Designing a nanobody against a Treponema acetyltransferase

The starting design is a nanobody of 126 residues with no well-defined position on its target, a GNAT acetyltransferase domain-containing protein from Treponema. Nothing here was measured: all structures and binding effects are computed predictions.

Target: MNHLSVILKSKNLQLRPITESDTDMIVLWRNKEDVRKNFLYREVFTSKIHQTWLKEKVFTGKVVQFIIEIPSINGDFIPIGSVYLRDIDYDNSSAEFGIFIGDESAHSKGIGSESAKLILNYGHTQLGLHRIFLRLIADNVAAYKAYRKAGFITEGIFRDMKKIDGKFIDIMFMSSIVE

Starting nanobody: QVQLQESGGGLVQAGGSLRLSCAASGNTDDINVMGWYRQAPGKERELVASISNLGYIEYADSVKGRFTISRDNAKNTVYLQMNSLKPEDTAVYYCAALVLYTDGDVIIVIGSEQYWGQGTQVTVSS

Folding the sequences together gives this model.
Amino acid sequence: MNHLSVILKSKNLQLRPITESDTDMIVLWRNKEDVRKNFLYREVFTSKIHQTWLKEKVFTGKVVQFIIEIPSINGDFIPIGSVYLRDIDYDNSSAEFGIFIGDESAHSKGIGSESAKLILNYGHTQLGLHRIFLRLIADNVAAYKAYRKAGFITEGIFRDMKKIDGKFIDIMFMSSIVE
Amino acid sequence: QVQLQESGGGLVQAGGSLRLSCAASGNTDDINVMGWYRQAPGKERELVASISNLGYIEYADSVKGRFTISRDNAKNTVYLQMNSLKPEDTAVYYCAALVLYTDGDVIIVIGSEQYWGQGTQVTVSS
């Protein structure tokens, strides 16, 4: 199934397919400290890493990834982040959700929650996914609240699941499950 | 149909402040972005500031740090606080709104339309 041409739209924002031309912007965003602190893996992100991800995961359909854009008053769209479903498993009808907002001025404005709602609806209704889950650092209250608003429900907390900067960190799992 | 009504323009000395207001009426639920453009005599209309429904803000470089846009969603009103005014800020200021038409909660944008107010004069004397 080729999802590279699908645009998901809401009243307030759109999700367009990621392209190779987004690479410099993605690399810039992924290396910002306010973005990096929320990732489970904090190595320096490079264009080569991203282009390998595109070639091996996105363009093969193992990942569905969008650029989050908000409308400008002149009718154009402004890219501000990215949202994706990774490790798509059609045999078990499941995938893992991820998101990052690269534009710092766009944080805490409902963009994360609305983007999550859009991709959840797409994943459940158009990809036929039964279960979409996420992992987050357990004390990240802002992300937790955004995911709850998007319809994710907490499944549990895995104690000391990750070692980040020499410290053991609890990881929370949340999911969206449909009938 | 959206209608935009500006207020708050006038004459002010350089270094002074003004606050513009723009109230939207009509089919306001479809308004996605509101903002301000300005047009000085003999010049093209230019964006000053805009704010989306989600609170994403854009400013022209020439006004950053001096102007602040805000929105009262309950009143469908956008404000432009203009501080440290300069003679080059003299212009007619127009309120603008972008409407995106949608066909449901999960959402097909079926069109867009830009709406304009009549304009309000701001004059900054040296």

Numbering runs sequentially along each chain, without an antibody scheme. Substitutions are always in the nanobody, and each variant is compared with the parent sequence, the best design up to that point.

What does V106→P do in CDR3, where the valine has no reliable contacts to describe?

Prediction: Binding is improved, and this variant becomes the parent sequence. The nanobody now settles on the target, although P106 makes no lasting contact. Proline restricts the backbone and may favor a useful loop shape.

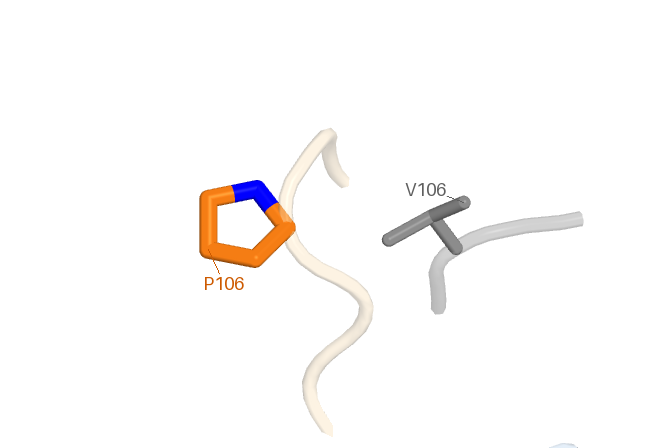
V106→P, with no target residue near enough to draw; close-ups show old side chains in gray, new ones in orange and target residues in blue. These views use one predicted model apiece and draw its polar contacts as dashes; the text follows the consensus of the predictions, so the two can differ.

What follows from S52→G and L54→Y in CDR2, where S52 grazes target I70 and L54 rests on target N12, L13 and I111?

Prediction: The variant is expected to bind far more weakly and has no clear pose. Glycine may loosen the loop, or tyrosine's hydroxyl may suit this partly hydrophobic site poorly.

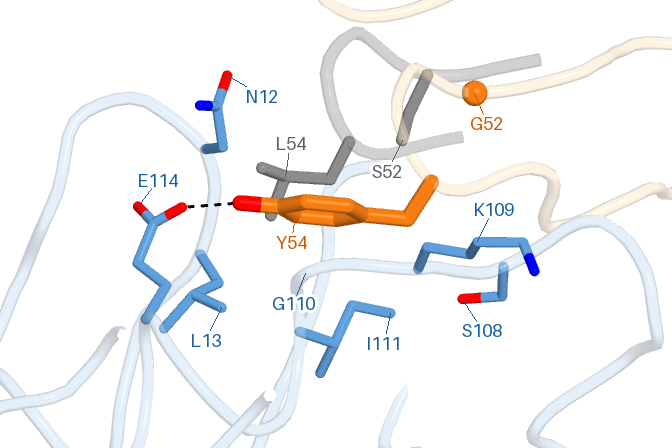
S52→G and L54→Y near target N12, L13 and I111.

How do S50→I and V109→I fare, given that S50 sits against target I73 and V109 only brushes target K9?

Prediction: There is a large predicted loss, with no dependable placement. Both side chains grow, and the larger growth at position 50 could crowd target I73.

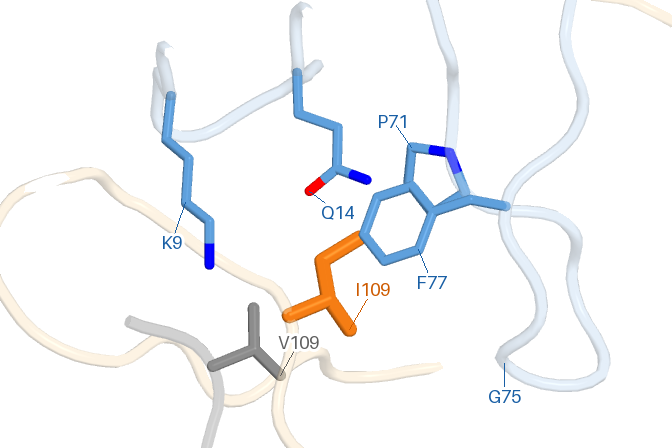
V109→I near target K9, Q14 and F77.

What happens with T28→I and A96→K, when T28 has no regular target contact and A96 just reaches target I73?

Prediction: The pair is predicted to strengthen binding and is kept. I28 stays out of contact, while K96 lies against target I73 and hydrogen-bonds to N74. Lysine's hydrocarbon stem and polar tip suit those neighbors, making it the likelier contributor. Nanobody V33, Y37 and L100 gain contacts, while E58 and Q114 lose some.

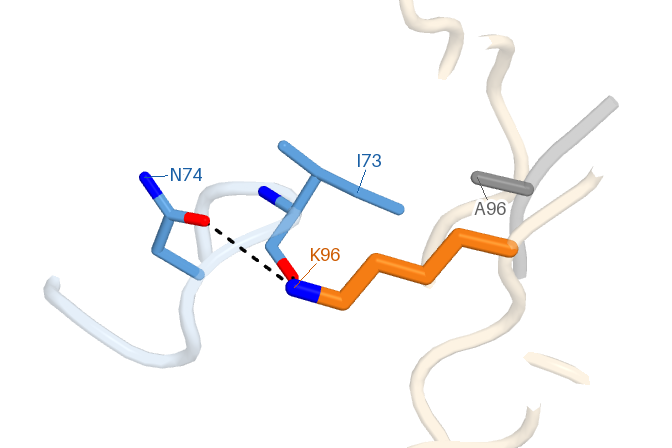
A96→K beside target I73 and N74.

What about D30→E and L54→T, where D30 in CDR1 skims target K11 and N12, and L54 lies on target N12 and I111?

Prediction: Predicted binding is greatly reduced, and the pose becomes uncertain. Glutamate preserves the charge, whereas threonine is shorter and more polar than leucine, so poorer coverage of target I111 is a plausible cause.

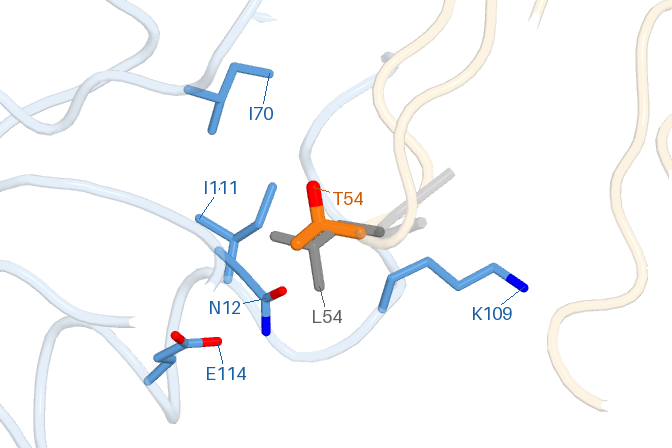
L54→T near target N12, I70 and I111.

How does the design respond to K96→R and I107→L? K96 engages target I73 and N74, and I107 lightly touches target K9, S10 and K11.

Prediction: It is predicted to bind more weakly. R96 still meets target I73 but lacks the N74 hydrogen bond, L107 remains peripheral, and nanobody D30 comes against target K11. Arginine's broader tip may fit less well despite its equal charge.

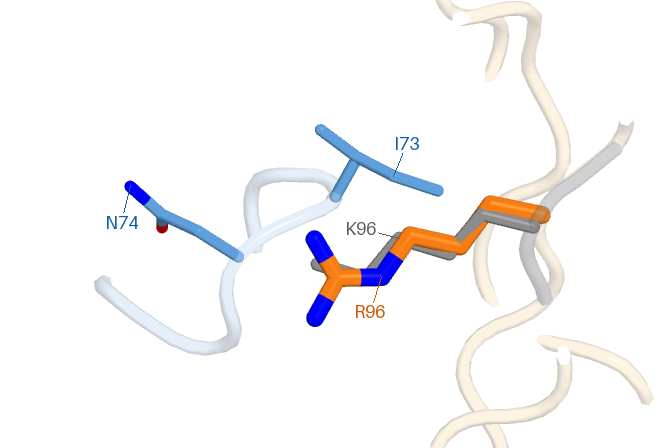
K96→R beside target I73 and N74.

What is the effect of G35→V and L54→I, with G35 at the edge of target I73 and L54 against target N12 and I111?

Prediction: These substitutions are expected to reduce affinity sharply, leaving no convincing pose. Valine adds bulk near target I73, and isoleucine branches closer to the backbone than leucine; either could spoil the fit.

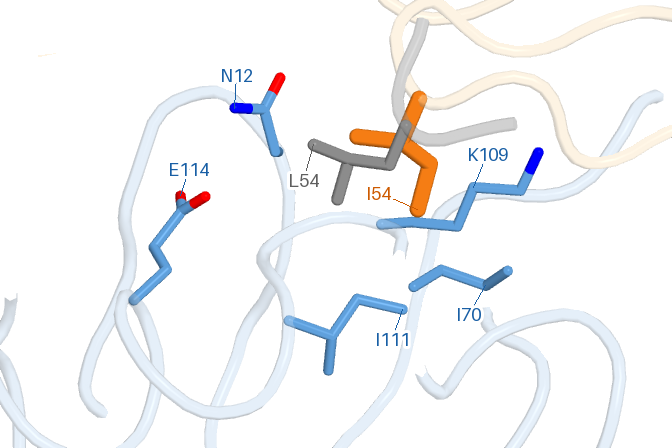
L54→I near target N12, I70 and I111.

What comes of G35→K and K96→N, where G35 grazes target I73 and K96 contacts both I73 and N74?

Prediction: A steep loss is predicted, and the nanobody no longer settles in place. Asparagine lacks lysine's reach, and a lysine at position 35 may have too little room to compensate.

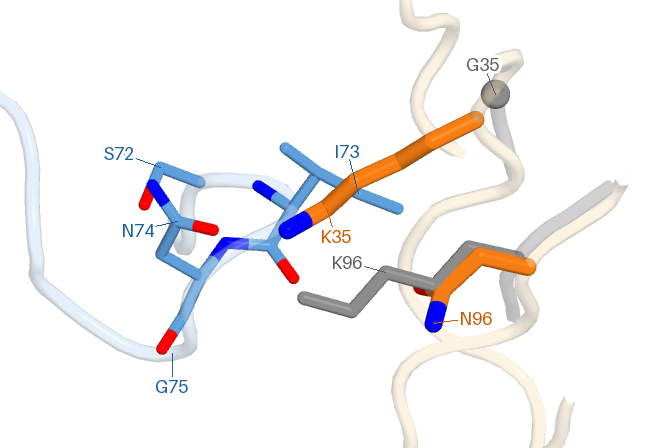
G35→K and K96→N around target I73 and N74.

What does V109→D do at a CDR3 position that only brushes target K9?

Prediction: The variant is predicted to bind more tightly and is carried forward. D109 itself still hardly meets target K9, but nanobody I108 gains a backbone hydrogen bond to that lysine and I110 rests against it. L100 loses its backbone bond to target K11. Opposite charges may help, though the new contacts suggest a loop adjustment.

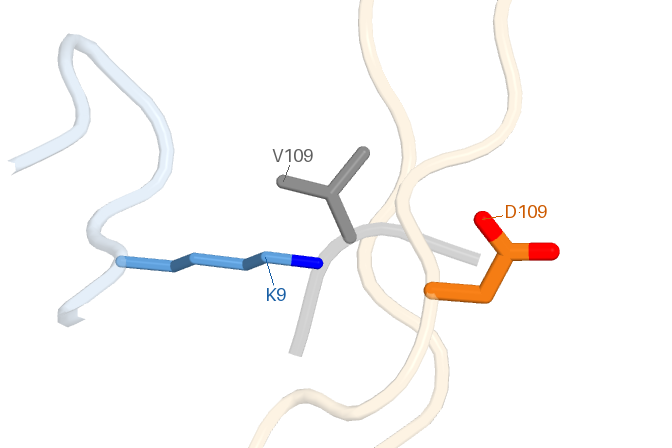
V109→D near target K9.

How do D30→G, N32→H, L54→I and L100→E behave together? D30 and N32 hydrogen-bond with target K11, L54 covers target N12 and I111, and L100 leans on target P71.

Prediction: The set is predicted to weaken binding severely, with no reliable pose. It alters both CDR1 partners of target K11 and puts a charge at a hydrophobic contact, so no single cause can be assigned.

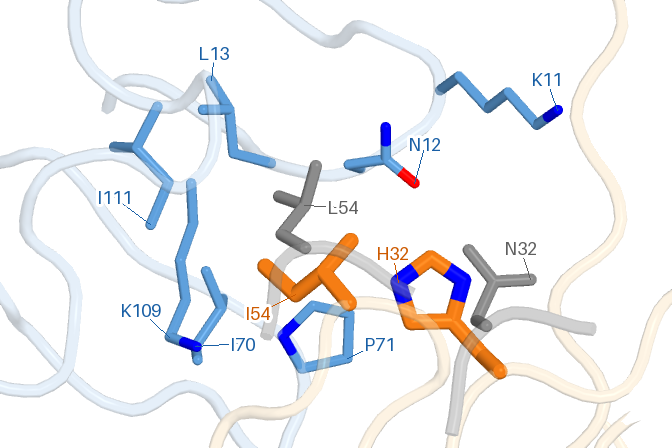
N32→H and L54→I near target K11, N12 and I111.

What about D30→N, S50→D, Y56→R and L100→N? D30 bonds to target K11 through its backbone, S50 meets target I73, and L100 meets target P71. Y56 lies on target I70, I80 and D103, also hydrogen-bonding to D103.

Prediction: Predicted binding falls drastically, and the placement is unresolved. Charged or polar groups arrive at several largely nonpolar contacts, which probably outweighs any attraction between R56 and target D103.

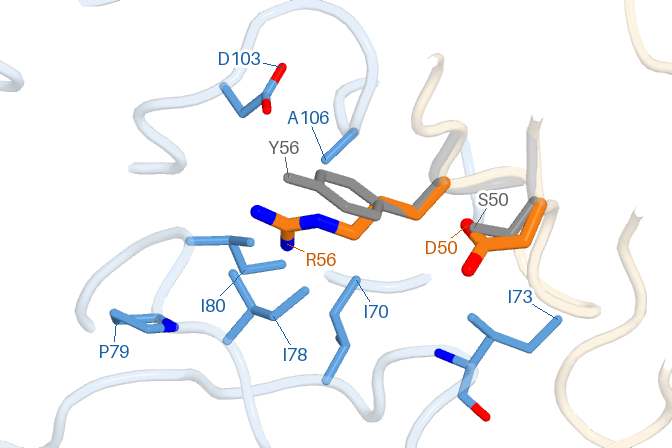
S50→D and Y56→R near target I70, I73 and D103.

What results from S50→I and D109→E, with S50 against target I73 and D109 just within reach of target K9?

Prediction: The variant is expected to bind much more weakly, without a settled pose. S50→I has now accompanied a large loss with different partners, which suggests crowding at target I73 without isolating it.

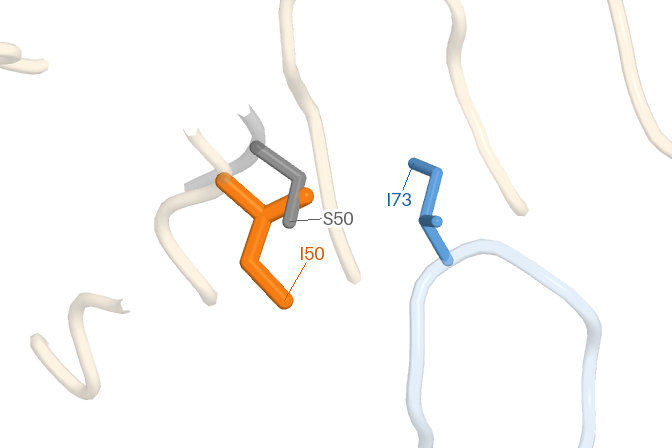
S50→I beside target I73.

What do L54→F, I107→Q, I108→Y and D109→P do together? L54 covers target N12 and I111, and I107 lies on target K9 and S10. The I108 backbone bonds to target K9, which D109 grazes.

Prediction: This is a predicted gain, and all four are kept. F54 extends its contacts to target I70 and K109, and P109 rests on target I7. Q107 skims target S5 and I7, while Y108 preserves the backbone bond. Nanobody Y56 leaves target I80, and T102 leaves target K11. A broader hydrophobic ring and a stiffer CDR3 may both contribute.

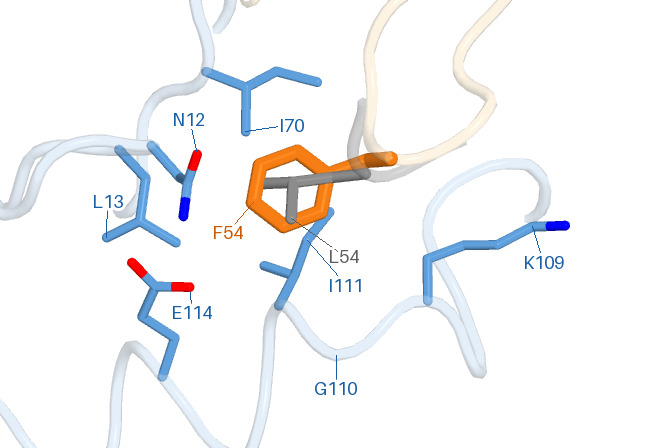
L54→F among target N12, I70, K109 and I111.

What happens with P109→L, replacing the proline that rests on target I7?

Prediction: Binding is reduced. L109 meets target K9 instead, nanobody Y56 trades target I78 for A106, and L98 reaches target G75. Since aspartate and proline have both served here, loop shape probably matters more than hydrophobic bulk.

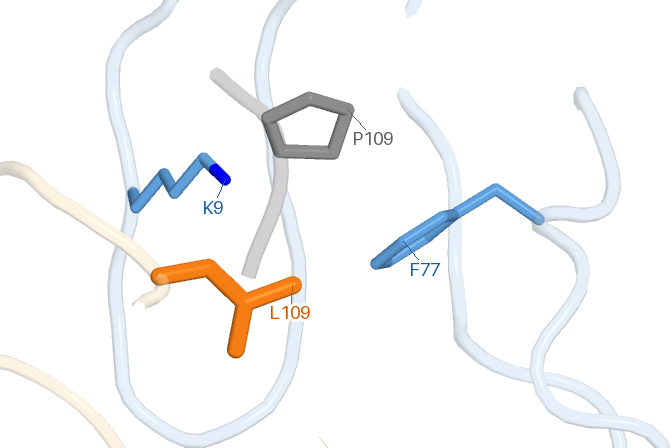
P109→L near target K9 and F77.

How do S50→L and I110→T fare? S50 touches target I73, while I110 lies on target K9 and Q14 and bonds to Q14 through its backbone.

Prediction: The predicted loss is large. L50 still touches target I73, but framework L47 no longer does, and T110 has no persistent contact. Threonine may be too small and polar to anchor CDR3, and leucine may displace the neighboring contact.

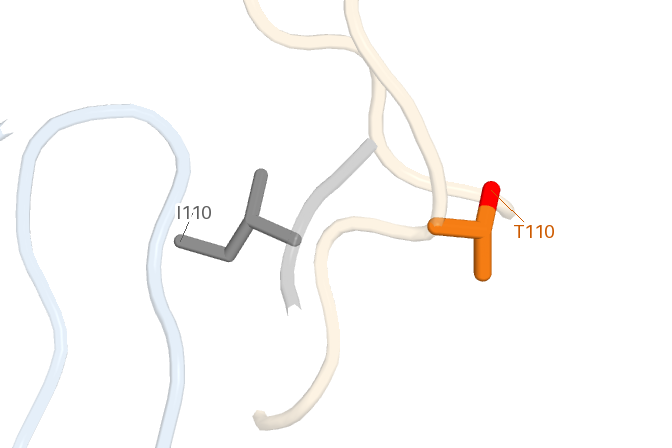
I110→T, with no target residue near enough to draw.

What does S112→D do, where the serine only skirts target G75?

Prediction: It is expected to reduce affinity. D112 has the same faint contact, so the contacts offer no explanation.

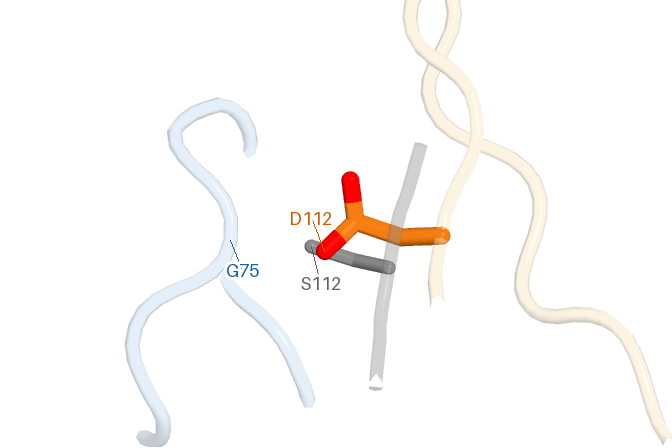
S112→D near target G75.

What follows from G104→S and D105→G, when G104 has no regular target contact and the D105 backbone bonds to target K9?

Prediction: The pair is expected to enhance affinity and is retained. S104 hydrogen-bonds to target K9 through both backbone and side chain, G105 keeps its backbone bond, and nanobody Y56 shifts from target I78 to A106. The added bonds are a likely reason, perhaps helped by glycine's flexibility.

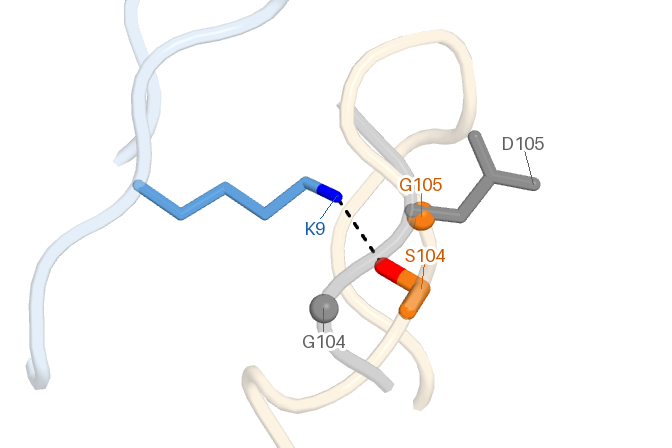
G104→S and D105→G near target K9.

This last variant is the best overall, with a confidently modelled interface and far tighter predicted binding than the start. It carries T28→I, L54→F, A96→K, G104→S, D105→G, V106→P, I107→Q, I108→Y and V109→P.

Final nanobody: QVQLQESGGGLVQAGGSLRLSCAASGNIDDINVMGWYRQAPGKERELVASISNFGYIEYADSVKGRFTISRDNAKNTVYLQMNSLKPEDTAVYYCKALVLYTDSGPQYPIGSEQYWGQGTQVTVSS

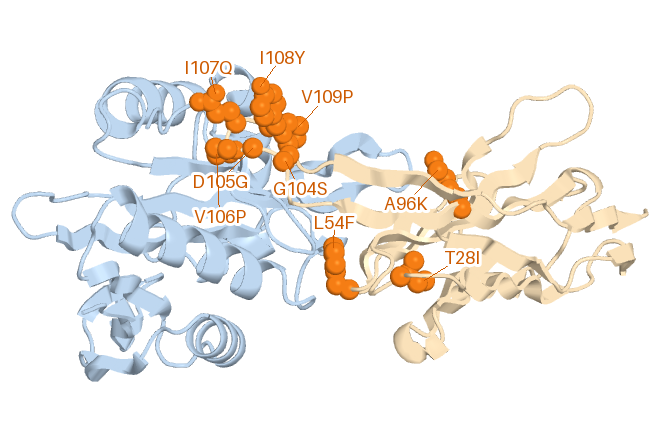
The final complex, with the target pale blue, the nanobody pale orange and side chains that differ from the start as orange spheres.

The predictions favor a binder that surrounds target I73, here with V33, Y37, L47, S50, K96 and L98. Position 96 suits lysine's long stem and polar tip, while positions 35 and 50 seem best kept small. Nearby, L100 gives target P71 a hydrophobic partner.

In CDR2, the predictions favor aromatic rings: F54 against target N12, I70, K109 and I111, and Y56 over target I70 with a hydrogen bond to D103. Polar N32 and N53 bond to target K11 and N12, respectively. Along the target's N-terminal stretch, CDR3 shape appears central. The backbones of S104, G105 and Y108 bond to target K9, P106 and P109 engage target I7, and hydrophobic I110 meets target K9, Q14 and F77.

Substitutions to avoid, on these predictions, are leucine for P109 and aspartate at 112, each tested alone. Evidence from combined substitutions also argues against larger residues at 35 or 50, threonine, isoleucine or tyrosine at 54, arginine or asparagine at 96, arginine at 56, and polar replacements at 100 or 110.